The target is HAUS augmin-like complex subunit 7 from Neognathae, in a sequence that may be only one domain of the protein. The binder is a 68-residue minibinder with three helices. Structures and binding outcomes alike are computed by a model, not measured.

Target sequence: MAAAEAAAAATLERLEALSCPPVLGGPPRAPPAALELLCRPSPPRRALLRWACTRVYPPLSAELESLPEEDEMRALARLGAQLMLCRADDLALVEGTAPPEQQLQFLQDLLDAVPPLETPPKTRSGPPHTPP
Starting binder sequence: MSEEEAEEEIRRLEEMLERMIRAGNKKVSKRILKKMLKRIKELYKEGENEEAEEIAEVFMEMIELADN

Folding the sequences together gives this model.
């Protein structure tokens, strides 16, 4: 198994452990399919990046909803640069056209910024608000 | 923004990160937050205050989410 395929499989496992919606509920993926999903342009890949970035910085969600796809990719790259994970003009990393090794490193670093789901929320129903 | 105001903002961000670390909070990577803080300091030193403030807002939101 190629090193990139092994890294992609590990990254996909991390995404599944974080309950990333675009990777849940689909068929199990062998390492070559994991590499394709994570490192080639596709609607599911864009959705998982959008999810990860908005988990890191939730105010981004409202900004992204008003943007065309091209501007969405620029906004995601900008956040990546603010997190010191890439350059602001590294659209190839975000769009999925950069070398797979670079994309997987970027994803792995990004997931280090995503909060874990280990701590349950205090209130399970409805949106969280500060109780009196 | 004066140099003194930038230094005070940096100190405030440093205190936020230190408090998170002392509390043993592992919800957000301190490695990434330390890199961001270093970049914020560089930007203030270069006079790029607007860019520094934008990164500082992301930094603060990440810590606030970790406190919840």
């Amino acid at each position: 198994m190629a090193a990139a395929e092994a890294a992609a499989a590990a990254t996909l496992e991390r995404l599944e452990a974080l309950s990333c919606p675009p990777v849940l509920g689909g068929p199990p993926r062998a390492p070559p399919a994991a590499l394709e999903l994570l490192c080639r342009p596709s609607p599911p890949r864009r959705a998982l990046l959008r999810w990860a970035c908005t988990r890191v910085y939730p105010p981004l969600s409202a900004e992204l909803e008003s943007l065309p796809e091209e501007d969405e990719m620029r906004a995601l790259a900008r956040l990546g640069a603010q997190l010191m994970l890439c350059r602001a003009d590294d659209l190839a990393l975000v769009e999925g056209t950069a070398p797979p090794e670079q994309q997987l490193q970027f994803l792995q670093d990004l997931l280090d910024a995503v909060p874990p789901l280990e701590t349950p929320p205090k209130t399970r129903s409805g949106p969280p608000h500060t109780p009196p | 923004m004066s140099e003194e105001e930038a230094e005070e903002e940096i100190r405030r961000l440093e205190e936020m990160l230190e408090r998170m670390i002392r509390a043993g909070n592992k919800k957000v990577s301190k490695r990434i937050l330390k890199k961001m803080l270093k970049r914020i300091k560089e930007l203030y030193k270069e006079g790029e205050n607007e860019e520094a403030e934008e990164i500082a807002e992301v930094f603060m939101e990440m810590i606030e989410l970790a406190d919840n």

The starting design sits on the target with helix 2, helix 3 and the loop before helix 2, while helix 1 makes no listed contact. At one end, the backbone of binder S29 hydrogen-bonds to the backbone of target D112, and binder R31 forms salt bridges with target D109 and D112. Binder I32, K35, M36 and R39 continue along helix 2, over target D112, A113, L83 and M84. On helix 3, binder E54 pairs with target R78, I55 touches Q82, and V58, E61, M62 and L65 cover a mostly greasy stretch that includes target V56, Y57, P58, P59 and L79.

Each round tests one change on the baseline, meaning the best design so far. The baseline moves only when a change is predicted to do better.

## Round 1: E61R

E61R, placed in the baseline, is predicted to leave binding to the target about where it was, so the baseline stays. Binder position 61 is on helix 3, where the glutamate rests against target Y57 and P59. The arginine lies on Y57 and P58 instead. Binder I32 also reaches target L85, and binder E57 gains target Y57. These neighbors at position 61 carry no charge, which may be why reversing the charge matters little while a long side chain still covers them.

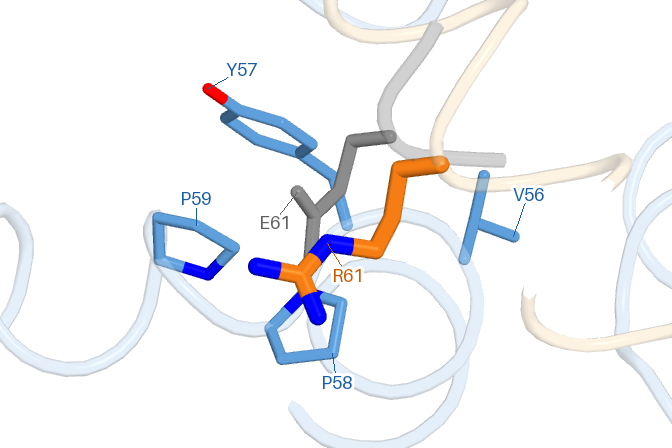
E61R in close-up, with the old side chain gray, the new one orange, and target residues V56, Y57, P58 and P59 blue. In every panel, a dashed line is a polar contact in that particular model; some don't hold up in repeat predictions, and the text doesn't count them.

## Round 2: K26V

Quick pass on K26V: it seems binding-neutral in the model, and the baseline stays. Position 26 is in the loop before helix 2. Neither the charged lysine nor the smaller, greasy valine holds a lasting contact with the target. With nothing at the interface to gain or lose, a flat result is unsurprising.

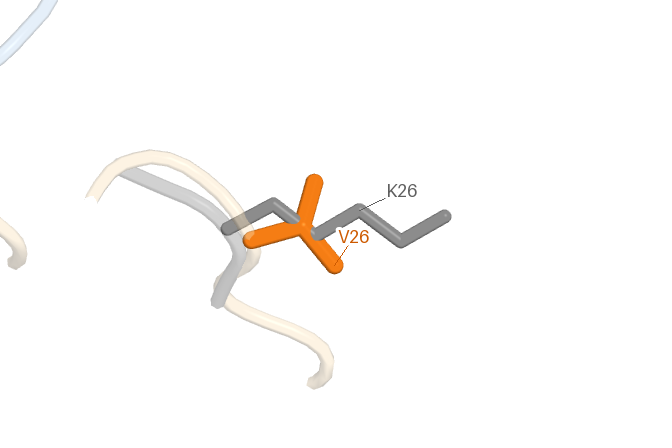
Close-up of K26V, with no target residue close enough to be drawn.

## Round 3: E61H

Logged E61H. Predicted affinity for the target: maintained, with no change to the baseline. This is position 61 on helix 3 again. Histidine keeps both of the glutamate's contacts, target Y57 and P59, and binder E57 also comes to touch target Y57. As with arginine, the acid itself appears dispensable; a side chain large enough to cover the same surface probably suffices.

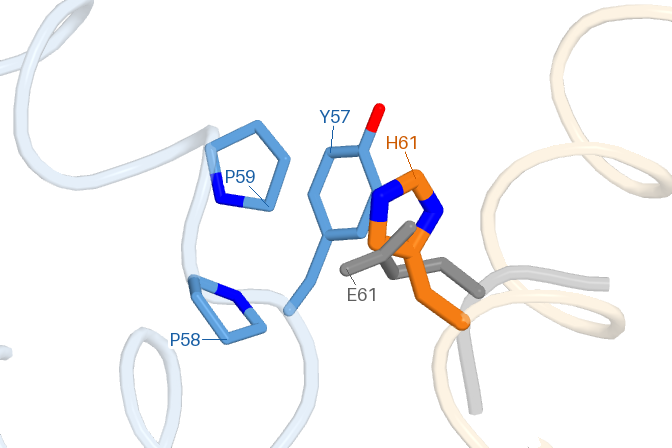
Close-up of E61H beside target residues Y57, P58 and P59.

## Round 4: R39Y

The R39Y variant's engagement with the target likely fades, so the change is dropped. Binder R39 is on helix 2, lying against target M84. Tyrosine touches the same methionine, and binder E57 even gains a contact with target Y57. The contacts therefore don't explain the predicted loss. What can be said is that a long, charged side chain gives way to an aromatic one, and that keeping a contact by name doesn't guarantee keeping its value.

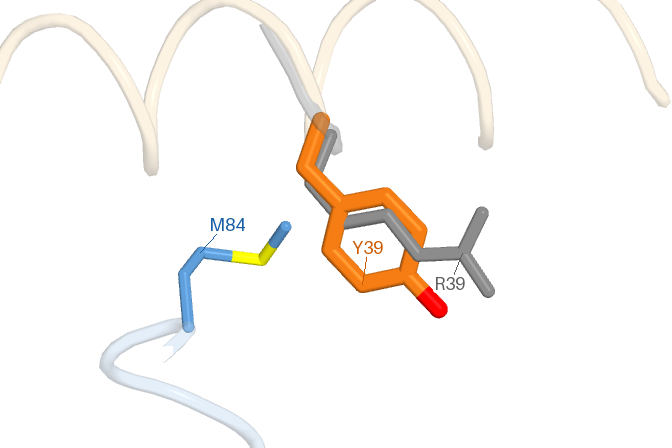
Close-up of R39Y beside target residue M84.

## Round 5: E61D

The E61D variant is predicted to associate with the target far less readily than the baseline, which stays as it is. Aspartate has the same charge as glutamate but is one carbon shorter. At position 61 it still meets target Y57 but loses P59, and a new contact between binder I32 and target L85 doesn't make up for it. Shorter reach is the likely problem, since arginine and histidine, both larger, are tolerated here. Even so, one missing contact seems a thin explanation for so large a drop.

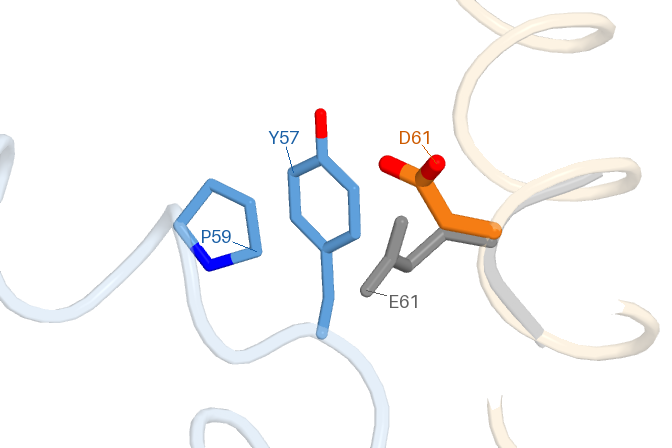
Close-up of E61D beside target residues Y57 and P59, with the old binder laid onto the new pose.

## Round 6: V58T

V58T, placed in the baseline, shifts predicted binding strongly in the unfavorable direction and isn't kept. Binder V58 is on helix 3, against target Y57 and L79. Threonine is close to valine in size but swaps a methyl for a hydroxyl. The model doesn't settle on a trustworthy placement for this variant, so its new contacts can't be read. A likely reason for the drop is that a polar group is a poor match for this greasy spot.

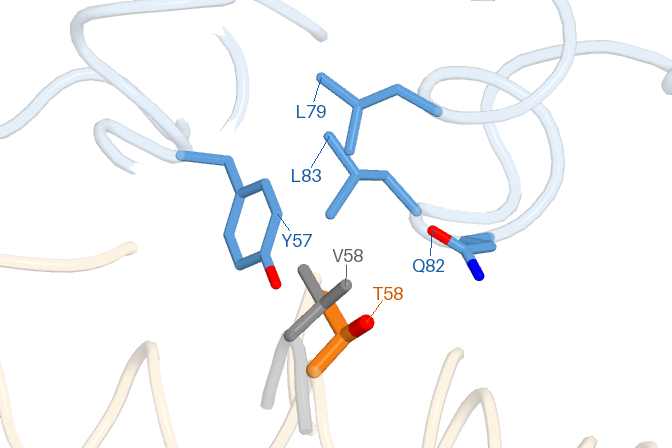
Close-up of V58T beside target residues Y57, L79, Q82 and L83.

## Round 7: E64Y

Quick pass on E64Y: it seems to help binding in the model, and Y64 joins the baseline. Position 64 is near the end of helix 3. Neither the glutamate nor the tyrosine makes a lasting contact with the target itself. The listed gains are nearby: binder L65 reaches target P115, and binder E57 touches target Y57. The second also appears in rounds without any predicted benefit, so it explains little. The L65 contact may contribute, but the contacts leave the tyrosine's own role open.

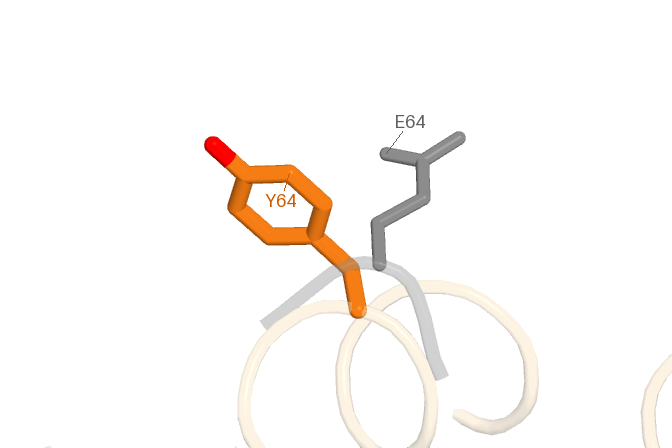
Close-up of E64Y, with no target residue close enough to be drawn.

## Round 8: E8R

Logged E8R. Predicted affinity for the target: maintained, and the baseline stays. Position 8 is on helix 1, away from the contact surface. The change reverses a charge, but neither side chain meets the target, and no other contact is listed as changing. At this distance the swap probably has little to act on.

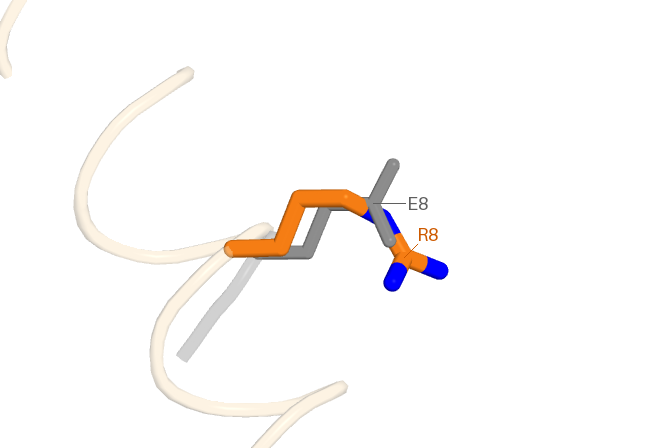
Close-up of E8R, with no target residue close enough to be drawn.

## Round 9: E61Q

The E61Q variant's engagement with the target likely remains steady, and the baseline keeps its glutamate. In the current baseline, binder E61 touches target Y57, P58 and P59. Glutamine, nearly the same size but uncharged, keeps Y57 and P58 and lets go of P59, while binder V28 gains target P115. This fits the earlier picture: charge at position 61 seems to matter less than length.

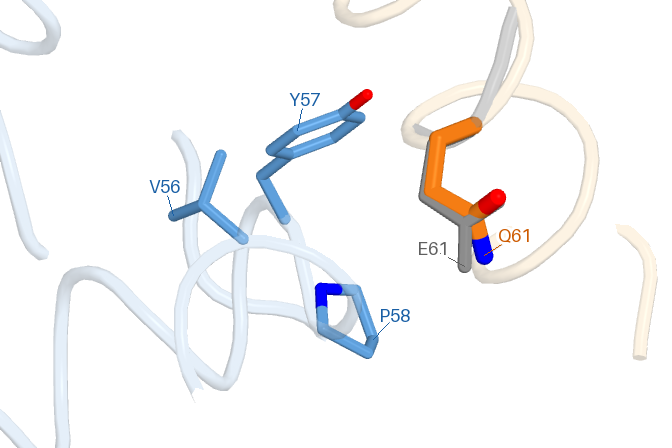
Close-up of E61Q beside target residues V56, Y57 and P58, with the old binder laid onto the new pose.

## Round 10: E54L

The E54L variant is predicted to associate with the target about as readily as the baseline, which doesn't change. Binder E54, on helix 3, holds a salt bridge with target R78. Leucine can't form one and only grazes target Q82. Losing a salt bridge might be expected to hurt, yet no cost shows. Perhaps the pairing gains little overall, because charged groups also give up favorable contact with water when they pair.

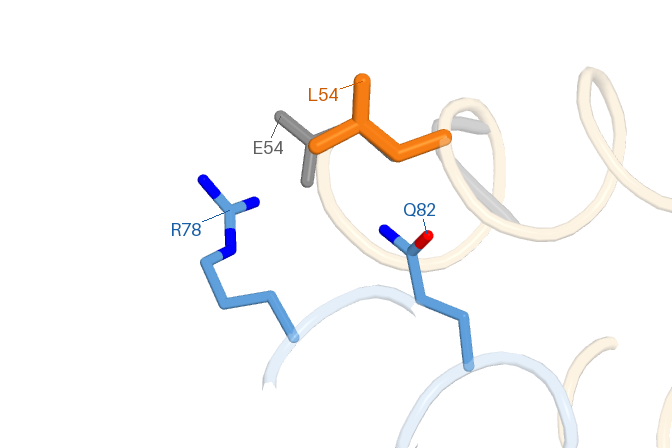
Close-up of E54L beside target residues R78 and Q82.

## Round 11: I32L

I32L, placed in the baseline, is predicted to shift binding sharply for the worse, so isoleucine stays. Binder I32 is on helix 2, against target D112 and A113. Leucine has the same number of atoms, branched differently, and keeps only A113. Nearby, binder R31 loses its salt bridge with target D109, and K35 loses M84. The likely reading is that this spot is sensitive to side-chain shape, with the disturbance spreading to neighboring contacts.

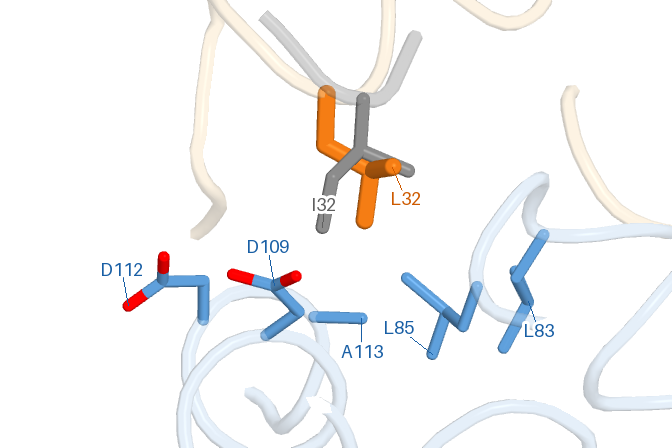
Close-up of I32L beside target residues L83, L85, D109, D112 and A113.

## Round 12: E57D

Quick pass on E57D: it seems binding-neutral in the model, and the baseline stays. Binder E57, on helix 3, hydrogen-bonds to target Y57 and rests against it. The shorter aspartate keeps only a faint touch, and binder V28 also loses target A113. Since the prediction barely moves, the hydrogen bond probably adds little here.

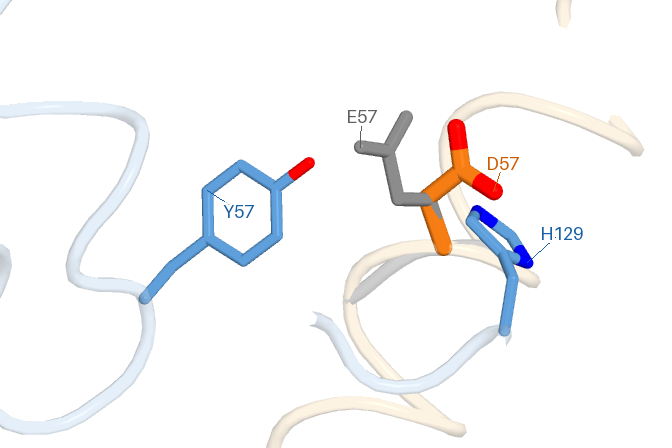
Close-up of E57D beside target residues Y57 and H129, with the old binder laid onto the new pose.

## Round 13: V28E

Logged V28E. Predicted affinity for the target: maintained, and valine remains in the baseline. Position 28 is in the loop before helix 2. Valine sits against target A113, whereas glutamate turns up beside D112, another acid. Binder S29 no longer rests against D112, but binder I32 gains L83. Two like charges side by side are seldom helpful, so the new I32 contact may be offsetting a small cost.

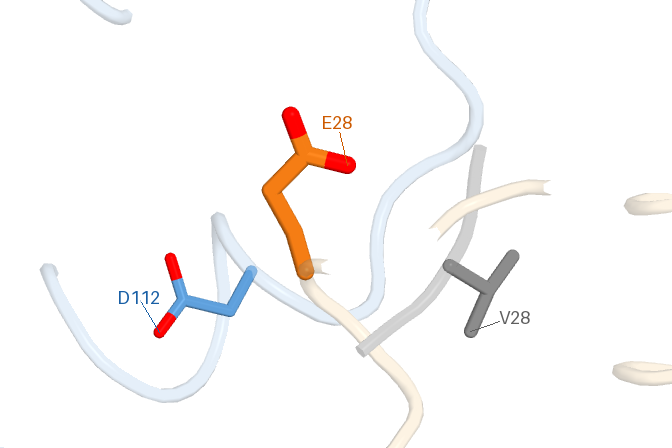
Close-up of V28E beside target residue D112, with the old binder laid onto the new pose.

## Round 14: E57L

The E57L variant's engagement with the target likely remains steady, so nothing is carried forward. Leucine removes both the charge and the hydrogen bond to target Y57, leaving only a slight touch. Aspartate at this position gives the same flat prediction. Together, the two changes suggest that binder position 57 tolerates quite different side chains and isn't where much of the binding comes from.

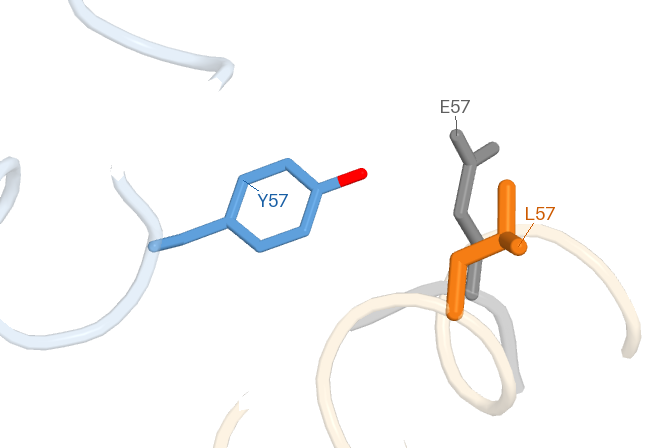
Close-up of E57L beside target residue Y57.

## Round 15: M62F

The M62F variant is predicted to associate with the target far less readily than the baseline, which keeps its methionine. Binder M62 is on helix 3, reaching target V56, L83 and A113. Phenylalanine is also greasy, but the model finds no reliable placement for the variant, so its contacts can't be compared. A stiff aromatic ring probably fits this spot less well than methionine's slim, flexible chain.

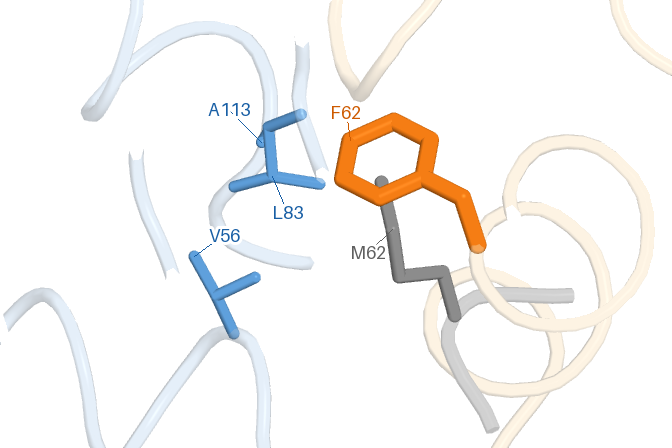
Close-up of M62F beside target residues V56, L83 and A113.

## Round 16: E54D

E54D, placed in the baseline, is predicted to leave binding to the target about where it was, and glutamate stays. Aspartate is shorter but has the same charge, and it keeps the salt bridge with target R78. Leucine, which loses that bridge, is also neutral at binder position 54. The position therefore seems to accept an acid without depending on one.

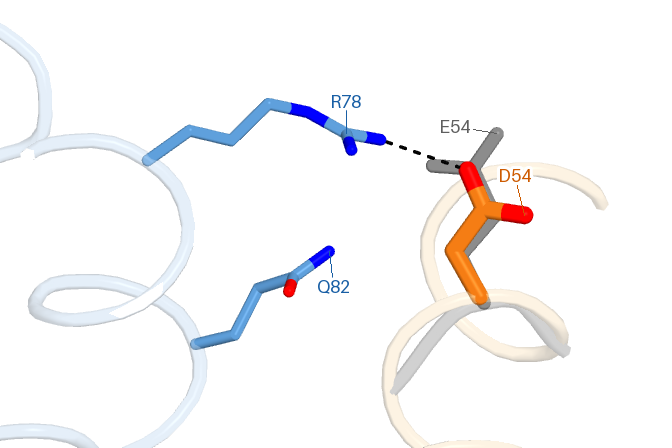
Close-up of E54D beside target residues R78 and Q82.

## Round 17: S29F

Quick pass on S29F: it seems to hurt binding in the model, and serine stays. Binder S29, in the loop before helix 2, makes a backbone-to-backbone hydrogen bond with target D112 and rests against it. With phenylalanine, both are gone and the ring lies on A113. Binder V28 moves from A113 to D112, K27 loses P116, and R31 loses its salt bridge with D109. The much larger side chain probably pushes the loop out of an arrangement that suits the small serine.

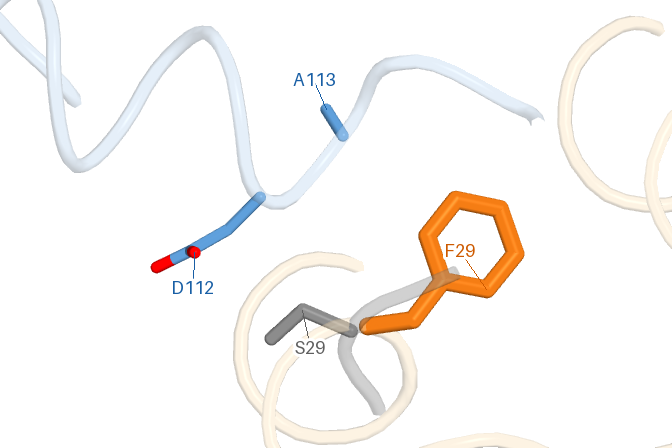
Close-up of S29F beside target residues D112 and A113.

## Round 18: E61W

Logged E61W. Predicted affinity for the target: improved, and W61 joins the baseline beside Y64. Tryptophan keeps the glutamate's contacts with target Y57, P58 and P59 and adds G126 and P127. Binder M60 also reaches P127, and binder Y64 now touches G126 and P127. A broad aromatic surface suits tyrosine and proline, which likely explains the gain. The tryptophan is tried only with Y64 present, so how much it relies on that tyrosine is unknown.

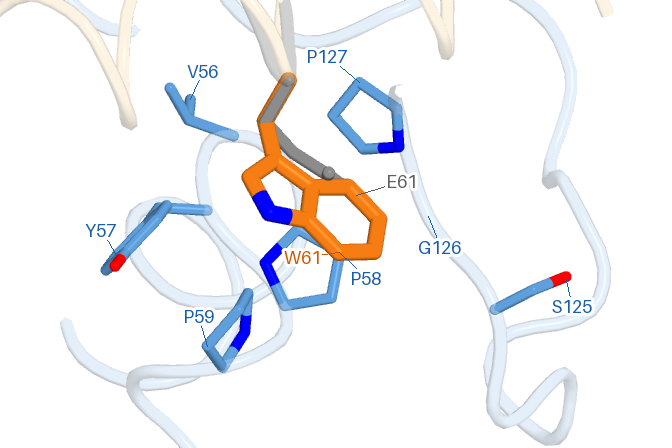
Close-up of E61W beside target residues V56, Y57, P58, P59, S125, G126 and P127, with the old binder laid onto the new pose.

## Round 19: E18D

The E18D variant's engagement with the target likely remains steady, and the baseline stays. Binder E18 is on helix 1, and neither acid touches the target. Elsewhere, the salt bridge between binder E54 and target R78 drops out. That loss seems to cost little, in keeping with the neutral result for leucine at position 54.

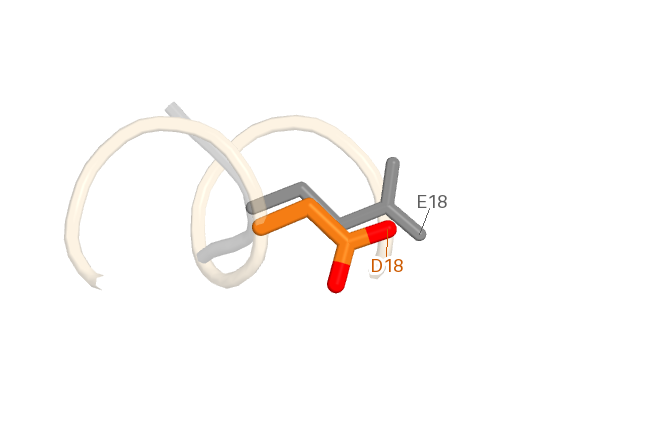
Close-up of E18D, with no target residue close enough to be drawn.

## Where the design ends up

The overall best is the starting design with E64Y and E61W, and it is predicted to bind far better than the start.

Final binder sequence: MSEEEAEEEIRRLEEMLERMIRAGNKKVSKRILKKMLKRIKELYKEGENEEAEEIAEVFMWMIYLADN

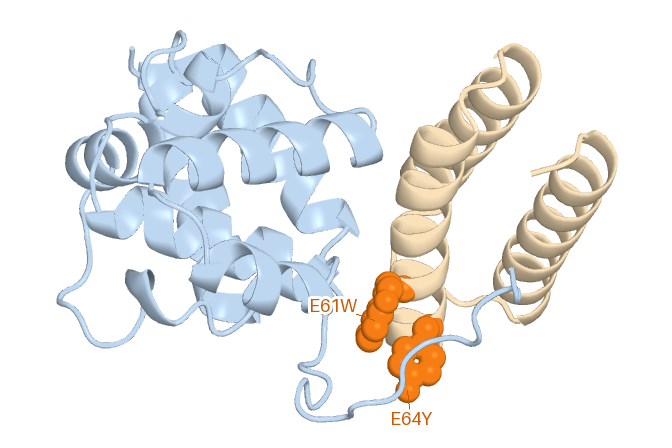
The whole final complex, with the target pale blue, the binder pale orange, and the side chains that differ from the start shown as orange spheres.

## What this target wants from a binder

The predictions favor a broad, greasy and aromatic face on helix 3. Binder position 61 offers the clearest lesson: over target Y57, P58 and P59, tryptophan does best, arginine, histidine and glutamine merely hold level with glutamate, and the short aspartate is much worse. Tyrosine at binder position 64 is also favored, though its benefit appears before it has any target contact of its own.

Some positions look exacting. Binder position 58 wants valine rather than polar threonine, 62 wants flexible methionine rather than phenylalanine, and 32 wants isoleucine rather than even leucine. Position 29 favors a small serine, whose backbone bonds to target D112, over a bulky ring. Position 39 favors arginine over tyrosine, for reasons the contacts don't show. Each of these rests on a single substitution.

Other positions are forgiving. Binder positions 54 and 57 tolerate losing their polar links to the target, and position 28 accepts either valine or glutamate. The changes tried at positions 8, 18 and 26, away from the contact surface, make no clear difference. Binder R31, which faces the acidic target residues D109 and D112, looks well matched by charge but is never changed, so its importance remains untested.

For a next design, the predictions favor keeping the snug greasy contacts intact, extending aromatic surface toward target G126 and P127, and avoiding short side chains at position 61 or bulk at position 29.